The target is a xylanase from Bacteroidaceae, or possibly one domain of it. The site spans helices, strands and loops, with both hydrophobic and charged side chains.

Target sequence: MKVMTKLMFSALCAAAVMASASAQDKSVMLSNGIKYVDVPYVAHTLEVDGPEELIINCDEVDCTTLVEYILAESLTPKQANGDISESAFADNLQKIRYRDGKIDGYTSRLHYIADWINNGVRNGFLKDMSASYCSDTEKLSISYMSSHPEQYKQLTNSKENVAKMKEIEKSLSGQTVHYLPKADLPVKGMPWIKDGDIIAIATNTPGLDVAHLGIAFYVNGKLTLLHASSTQKKVVVSKVALSQMLQDNSKWTGIRVLRMKK

The starting design is a 78-residue minibinder: DDDDDDEDDEEDDELTEKVIEYLKSGGFDFDDDDDAADIKEIFNFLVDTVGLNEDDALKVLIKIIKRLRPRLDFRRRR

This is the structural model for those sequences.
């Protein structure tokens, strides 16, 4: 290794010039996301005993909060010194996480990814790429949280919150969404799926639309996923293709693809 | 740049430092949003030119990005 370093620096100079001429598919989402690798997976970081509030915890993430922090940073303009404003970041995070950016109790947090996607599209910061490119559709049937209130601290002892969740579930149910079935996703991905796209993994779990989130990352021509893995206990770039991840999990049925929109 | 929390191979850390110095001397601006997708180009350089396998190239890439663009260090609550 050390003896070859000077030879590699000569090749490095030539390759760097050629690489800098390539400007295709630059992804601020991927640039902001890759630095989260090895951050611990921790569930329930948003569940507090008091009133619902905006919580920023970039040191402990689950699959959803990872994507929210990456998206919030990517939507936030850099200041002249190269840093982003903490208050501008927080404002963007609130728009992403809460329905129309308004904190109004537990149920204003966007718990269902269908609601989260609808909010982002409605408010102009997400584009639903699956709606543009996929002919396959699924009719949403959303009931999981109201059917399992004992699994949610803020539902167990609040008939008001359960009733509000049922209203939300009813408003989402019956909507038709576009998705790519896992049988149609090749190892190399699709031309219309780009680095930094948000990947929502559809599930056949009754009453639930999406089981997992991550960020598309092409590694050596293979579509992989940057995500917070509960199995690996941290943020990783998957060593196996996204298509293989889907095939390996019988509950995962396909993907929806969302793109950040400025 | 501070790389003090890395428990990985010392040889990878040396390579990481040399690649960072080289890219900076070649005029790469890692703080520019227009260069945000350089991750893919740096990865391909590590595989195709430096000759690393994919796992080592990804590990070195991650170290490079963490060194040059640290994660946000904001308070836990607003």
């Amino acid at each position: 290794m050390k003896v070859m370093t000077k030879l590699m620096f000569s090749a490095l100079c030539a390759a760097a010039v050629m690489a800098s001429a390539s400007a295709q598919d630059k992804s601020v989402m991927l640039s902001n996301g890759i630095k989260y690798v090895d951050v611990p997976y921790v569930a329930h970081t948003l569940e507090v005993d008091g009133p619902e509030e905006l919580i920023i915890n970039c040191d402990e993430v689950d699959c959803t909060t990872l994507v929210e922090y990456i998206l919030a940073e990517s939507l936030t303009p850099k200041q002249a010194n190269g840093d982003i404003s903490e208050s501008a970041f927080a404002d963007n995070l609130q728009k992403i996480r809460y329905r129309d950016g308004k904190i109004d109790g537990y149920t204003s947090r966007l718990h269902y990814i269908a609601d989260w996607i609808n909010n982002g599209v409605r408010n102009g910061f997400l584009k639903d790429m699956s709606a543009s490119y996929c002919s396959d559709t699924e009719k949403l049937s959303i009931s999981y949280m109201s059917s399992h209130p004992e699994q949610y601290k803020q539902l167990t002892n609040s008939k008001e919150n359960v009733a509000k969740m049922k209203e939300i579930e009813k408003s989402l149910s019956g909507q038709t969404v576009h998705y790519l079935p896992k049988a149609d996703l090749p190892v190399k991905g699709m031309p219309w799926i780009k680095d930094g796209d948000i990947i929502a993994i559809a599930t056949n779990t009754p009453g639930l639309d999406v089981a997992h989130l991550g960020i598309a990352f092409y590694v050596n021509g293979k579509l992989t996923l940057l995500h917070a893995s509960s199995t690996q206990k941290k943020v990783v770039v998957s060593k196996v293709a996204l298509s293989q991840m889907l095939q390996d999990n019988s509950k995962w049925t396909g993907i929806r693809v969302l793109r950040m929109k400025k | 740049d501070d790389d003090d929390d890395d428990e990985d191979d010392e040889e990878d850390d040396e390579l990481t430092e040399k690649v960072i110095e080289y890219l900076k001397s070649g005029g790469f601006d890692f703080d520019d949003d227009d260069d945000a997708a350089d991750i893919k180009e740096i990865f391909n350089f590590l595989v195709d030119t430096v000759g690393l396998n994919e796992d080592d190239a990804l590990k070195v890439l991650i170290k490079i990005i963490k060194r040059l663009r640290p994660r946000l260090d904001f308070r836990r609550r607003r």

All structures and outcomes here are computed, so rankings reflect predicted interfaces rather than measured binding. Each variant makes substitutions in the best design so far and is compared with it.

## Variant 1

Q: What do lysine 40 to histidine, valine 47 to methionine and isoleucine 65 to valine do?

A: The variant ranks better and is carried forward. His40 trades a salt bridge with target Asp195 for a hydrogen bond and adds packing on target Phe217 and Tyr218, plausibly helped by its ring. Met47 only grazes the target, and Val65 still meets target Ile34. No substitution can be credited alone.

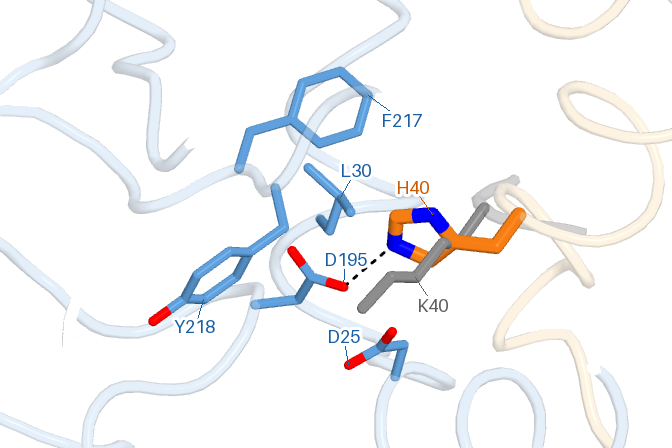
Lysine 40 to histidine near Asp195, Phe217 and Tyr218, with the old side chain gray, the new orange and target residues blue. In every panel, a dashed line is a polar contact in that particular model; the text counts only contacts that most of the models share.

## Variant 2

Q: What about leucine 58 to glutamine and isoleucine 62 to valine, in the third helix?

A: The pair ranks worse and is dropped. Leu58 packs on target Phe217 and Val237, while glutamine keeps only Val237; a polar amide probably suits this hydrophobic patch poorly. Val62 still reaches target Val37.

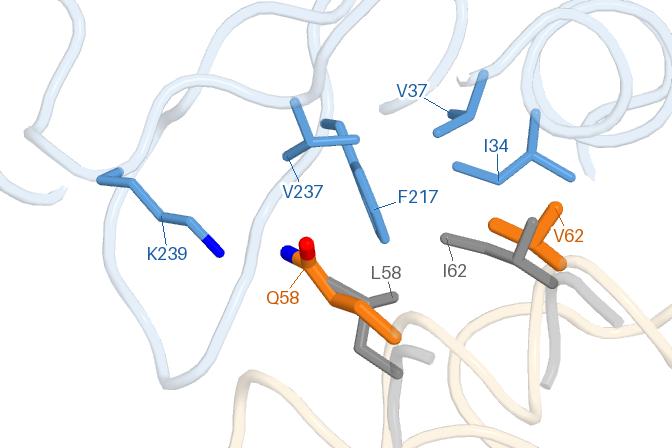
Leucine 58 to glutamine and isoleucine 62 to valine, near target Val37, Phe217 and Val237.

## Variant 3

Q: How do leucine 58 to glycine and leucine 72 to phenylalanine fare?

A: They rank far worse and are discarded. Phe72 preserves packing on target Glu73, Ile84 and Phe89, but Gly58 loses Phe217 and Val237. Glycine, which has no side chain and tends to destabilize helices, is the likelier cause.

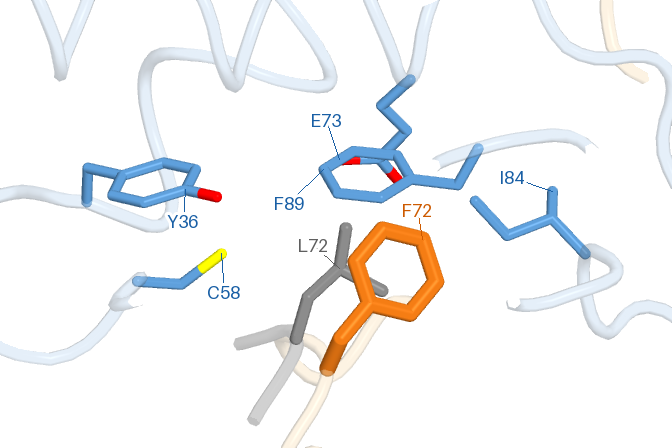
Leucine 72 to phenylalanine, near target Glu73, Ile84 and Phe89.

## Variant 4

Q: Do aspartate 38 to leucine and arginine 78 to lysine matter?

A: The ranking is about the same, so neither is kept. Leu38 exchanges a salt bridge with target Lys26 for packing on target Ala21. Lys78 holds the backbone hydrogen bond with target Leu54 but loses the salt bridge to Asp91. Both bridges seem dispensable here.

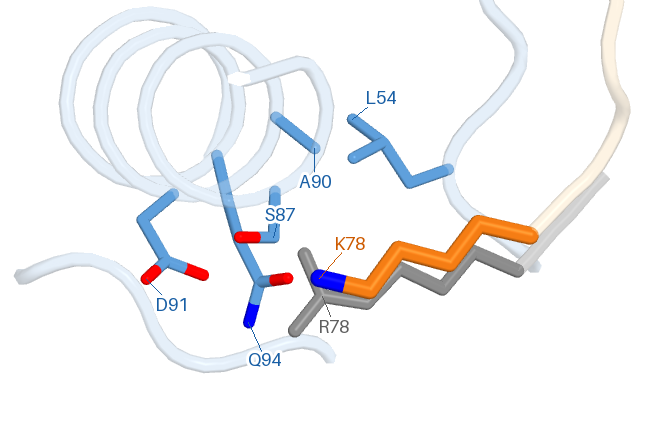
Arginine 78 to lysine, near target Leu54, Ala90 and Asp91.

## Variant 5

Q: What follows from phenylalanine 74 to tryptophan and arginine 76 to lysine?

A: This design ranks better and becomes the best so far. Trp74 retains packing on target Ile84, Glu86 and Phe89 and gains a backbone hydrogen bond with Cys58. Lys76 keeps its backbone bond to target Ile56 and salt bridge to Glu86, and now packs on Ile56. Together they may seat the binder's tail more snugly.

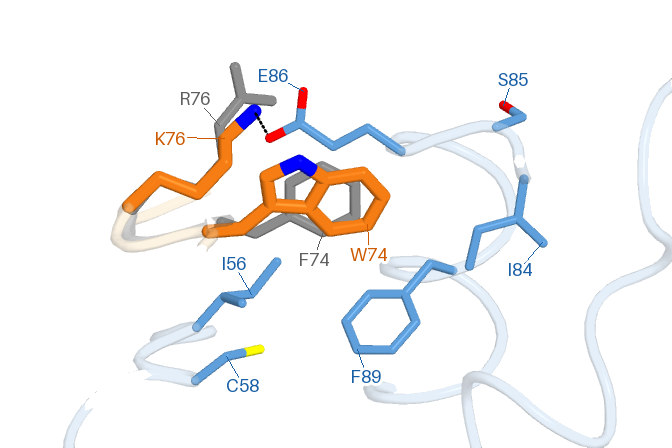
Phenylalanine 74 to tryptophan and arginine 76 to lysine, near target Ile56, Cys58, Glu86 and Phe89.

## Variant 6

Q: What of glycine 51 to alanine, leucine 72 to isoleucine and arginine 75 to glutamine?

A: They rank about level and are set aside. Position 51 stays off the interface. Ile72 holds target Cys58 and Phe89 but loses Glu73 and Ile84. Gln75 swaps a salt bridge with target Glu60 for a hydrogen bond to Asn57, perhaps an even trade.

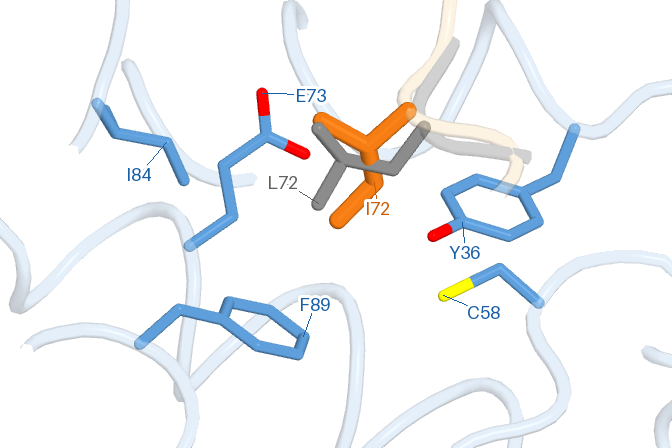
Leucine 72 to isoleucine, near target Cys58, Ile84 and Phe89.

## Variant 7

Q: How do threonine 49 to alanine and arginine 78 to tyrosine compare?

A: The rank hardly moves, and neither is adopted. The smaller Ala49 loosens packing on target Leu12. Tyr78 gives up the salt bridge to target Asp91 but packs on Ile56 and hydrogen-bonds to Glu86, which may compensate.

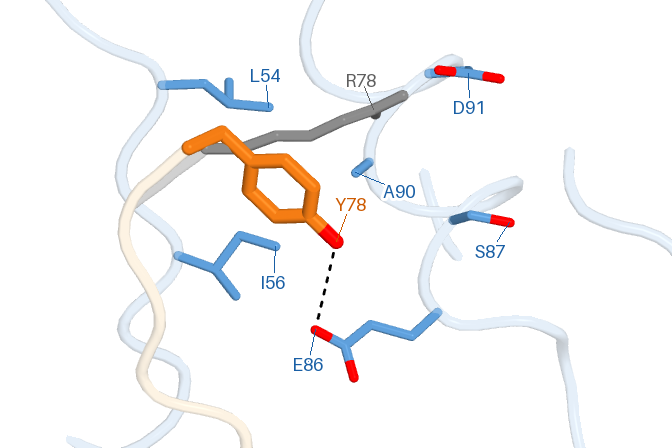
Arginine 78 to tyrosine, near target Ile56, Glu86 and Asp91.

## Variant 8

Q: What happens with arginine 69 to glutamate and arginine 77 to methionine?

A: The result ranks worse and is dropped. Glu69 removes a like-charge pairing with target Lys78 but makes little contact. Uncharged Met77 loses the salt bridge to target Glu53 and packs on Ile56 instead, while binder Trp74 loses its backbone bond. A disturbed tail may explain the decline.

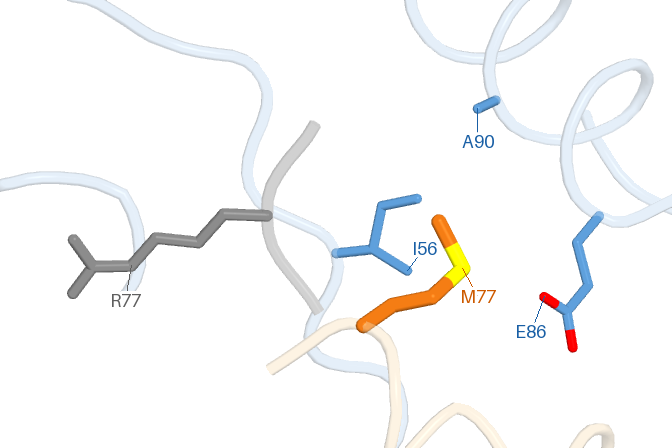
Arginine 77 to methionine near target Ile56 and Glu86, with the old binder overlaid on the new pose.

## Variant 9

Q: What do glutamate 11 to arginine and aspartate 55 to glutamate bring?

A: The variant ranks about the same and is not kept. Position 11 loses a faint contact with target Met1. The longer Glu55 reaches target Lys239, but this salt bridge brings no evident benefit.

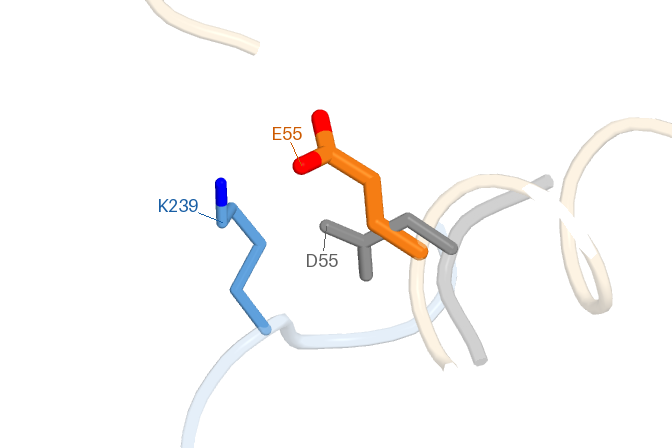
Aspartate 55 to glutamate, near target Lys239.

## Variant 10

Q: What about alanine 36 to serine with leucine 58 to alanine?

A: The pair ranks far worse and is discarded. Ala36 originally packs on target Lys26, Ser27 and Val28, but the variant cannot be placed reliably, so its contacts are unknown. Every replacement of Leu58 accompanies a decline, suggesting a need for hydrophobic bulk, though none is tested alone.

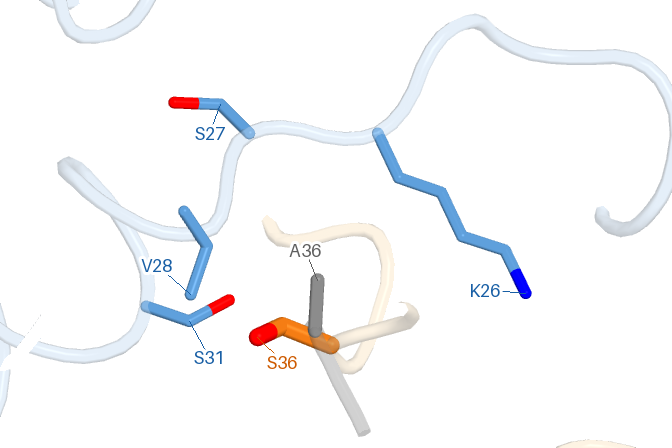
Alanine 36 to serine, near target Lys26, Ser27 and Val28.

## Variant 11

Q: How do phenylalanine 45 to alanine and proline 70 to tryptophan fare?

A: They rank worse and are left behind. Position 45 has no steady contact either way, while Trp70 turns a light touch on target Lys35 into packing. The pose shifts, and binder Glu54 stops packing on target Asn220. Losing an aromatic ring or a rigid proline may alter the binder's shape.

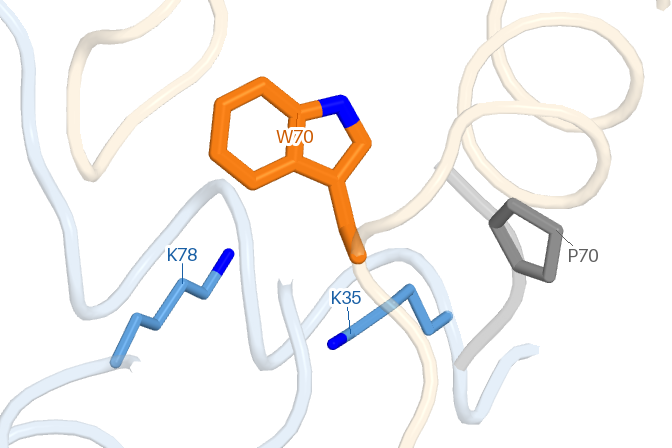
Proline 70 to tryptophan near target Lys35 and Lys78, with the old binder overlaid on the new pose.

## Variant 12

Q: What results from glutamate 14 to aspartate and arginine 69 to tyrosine?

A: The ranking is essentially unchanged, and neither is retained. Position 14 stays clear of the target. Tyr69 only brushes target Lys35, and ending the like-charge pairing with target Lys78 gives no apparent gain.

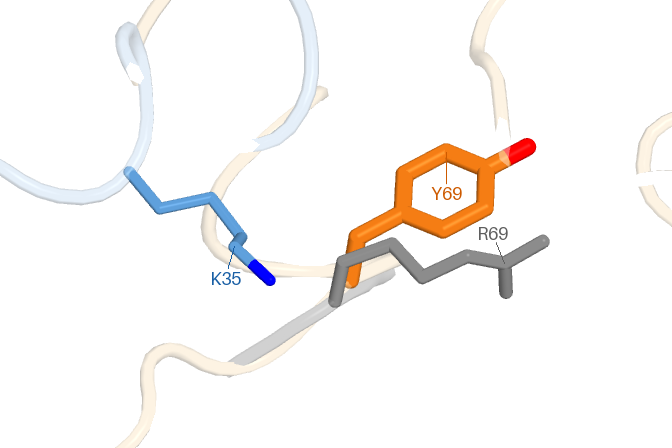
Arginine 69 to tyrosine, near target Lys35.

## Variant 13

Q: What do isoleucine 62 to leucine and arginine 69 to alanine do?

A: This variant ranks worse and is dropped. Leu62 still packs on target Ile34 and Val37, and Ala69, now free of charge, just skims Lys35. Binder Glu54 loses its hold on target Asn220, but the substituted residues' own contacts do not explain the outcome.

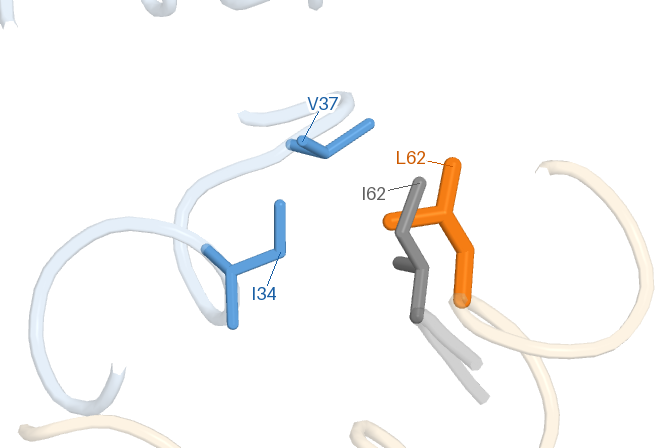
Isoleucine 62 to leucine, near target Ile34 and Val37.

## Variant 14

Q: What comes of aspartate 32 to glutamine and alanine 37 to leucine, both in a loop?

A: The design ranks better and becomes the best so far. Position 32 still makes no steady contact, and Leu37 keeps the backbone hydrogen bond to target Ser31. Elsewhere, binder Asp34, Ile39 and Asp55 gain contacts with target Lys78, Ile34 and Lys239, respectively, so the benefit may be indirect.

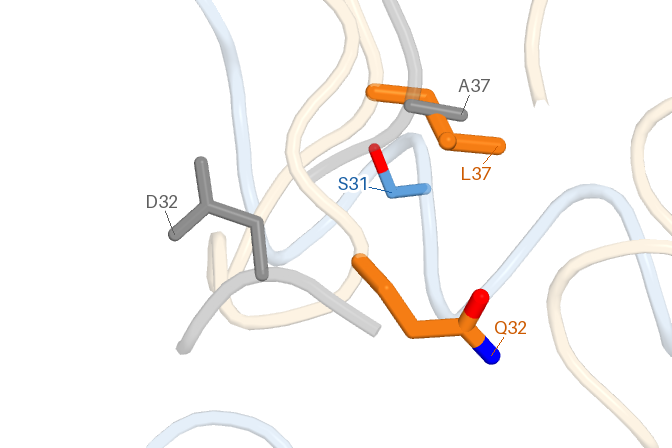
Alanine 37 to leucine and aspartate 32 to glutamine, with target Ser31.

## Variant 15

Q: How do aspartate 35 to asparagine and isoleucine 39 to valine compare?

A: They rank worse and are not kept. Neutral Asn35 loses a salt bridge with target Lys262 and hydrogen-bonds to target Lys78, while binder Asp34 loses its bridge to Lys26. Val39 still packs on target Leu30, Ile34 and Phe217. Weaker charge pairing may contribute.

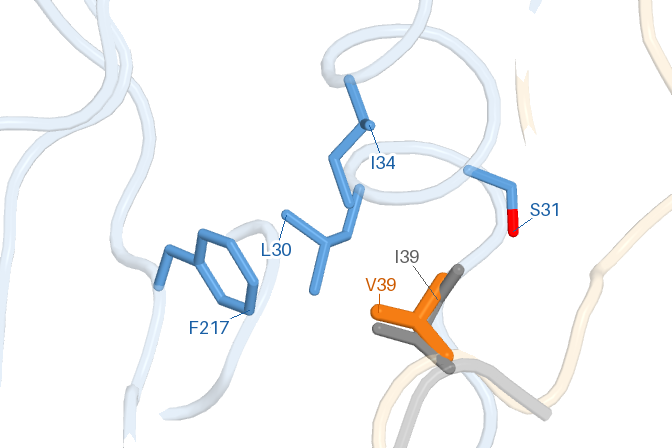
Isoleucine 39 to valine, near target Leu30, Ile34 and Phe217.

## Variant 16

Q: What about aspartate 34 to methionine with aspartate 35 to asparagine?

A: The pair ranks about level and is set aside. Salt bridges to target Lys26 and Lys262 disappear and the pose shifts. Met34 makes a backbone hydrogen bond to target Ser31, Asn35 packs on Asp25 and Lys26, and binder Asp33 pairs with target Lys78. The loop seems able to find alternative partners.

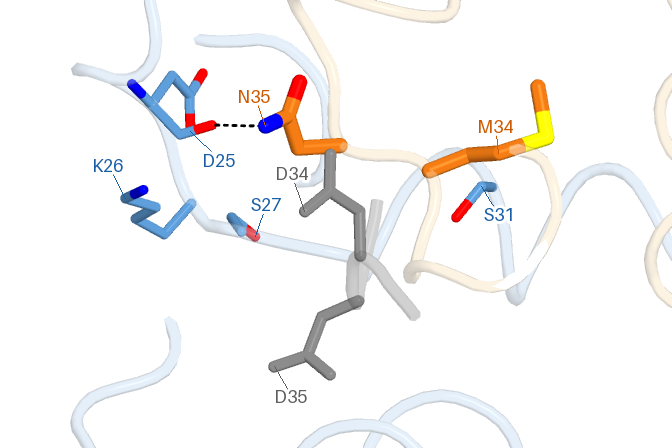
Aspartate 34 to methionine and aspartate 35 to asparagine near target Asp25, Lys26 and Ser31, with the old binder overlaid on the new pose.

## Variant 17

Q: What happens when isoleucine 39 to valine accompanies arginine 77 to lysine?

A: The rank stays about the same, and neither is adopted. Val39 keeps target Leu30 and Ile34 but loses Phe217, while Lys77 preserves the salt bridge to target Glu53. Val39 and Asn35 each appear tolerable in other pairings, so neither clearly explains variant 15.

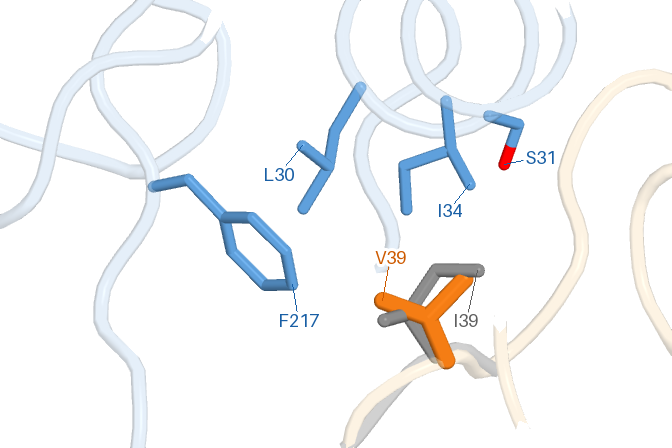
Isoleucine 39 to valine, with target Leu30, Ser31, Ile34 and Phe217.

## Variant 18

Q: What do glutamate 54 to methionine, aspartate 73 to leucine and arginine 78 to lysine do?

A: The variant ranks worse and is dropped. Met54 still packs on target Val219 and Asn220 but loses the hydrogen bond to Asn220 and salt bridge to Lys222, the likeliest cost. Position 73 remains marginal, and Lys78 keeps arginine's contacts this time.

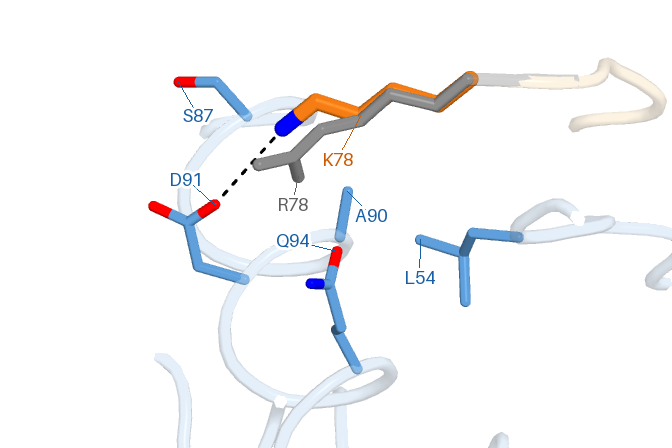
Arginine 78 to lysine, with target Leu54, Ala90 and Asp91.

## The final design

The best overall is variant 14, which includes the substitutions of variants 1 and 5. It ranks far better than the start and has a confidently predicted interface.

Final sequence: DDDDDDEDDEEDDELTEKVIEYLKSGGFDFDQDDDALDIHEIFNFLMDTVGLNEDDALKVLIKIVKRLRPRLDWRKRR

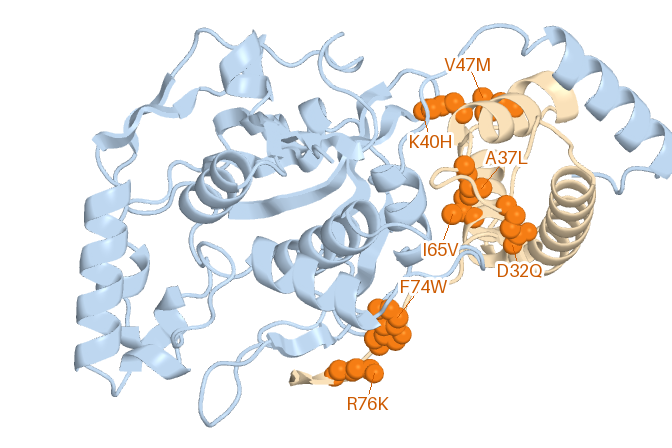
The final complex, with the target pale blue, the binder pale orange and side chains that differ from the start as orange spheres.

The predictions favor a hydrophobic center: binder Leu58 against target Phe217 and Val237, with Ile39, Ile62 and Val65 around target Ile34. Beside it, they favor binder His40 at target Asp195 and an acidic residue 54 facing Asn220 and Lys222. The binder's tail pairs its backbone with target Leu54, Ile56 and Cys58, with large hydrophobic residues at 72 and 74 covering Phe89 and basic ones at 76 and 77 meeting Glu86 and Glu53. Binder positions 75 and 78 appear more tolerant.

Since substitutions come in groups, these preferences are inferences. The predictions argue most strongly against a small or polar residue at binder position 58, and more tentatively against removing the charge at 54 or 77, or replacing Phe45 and Pro70 together.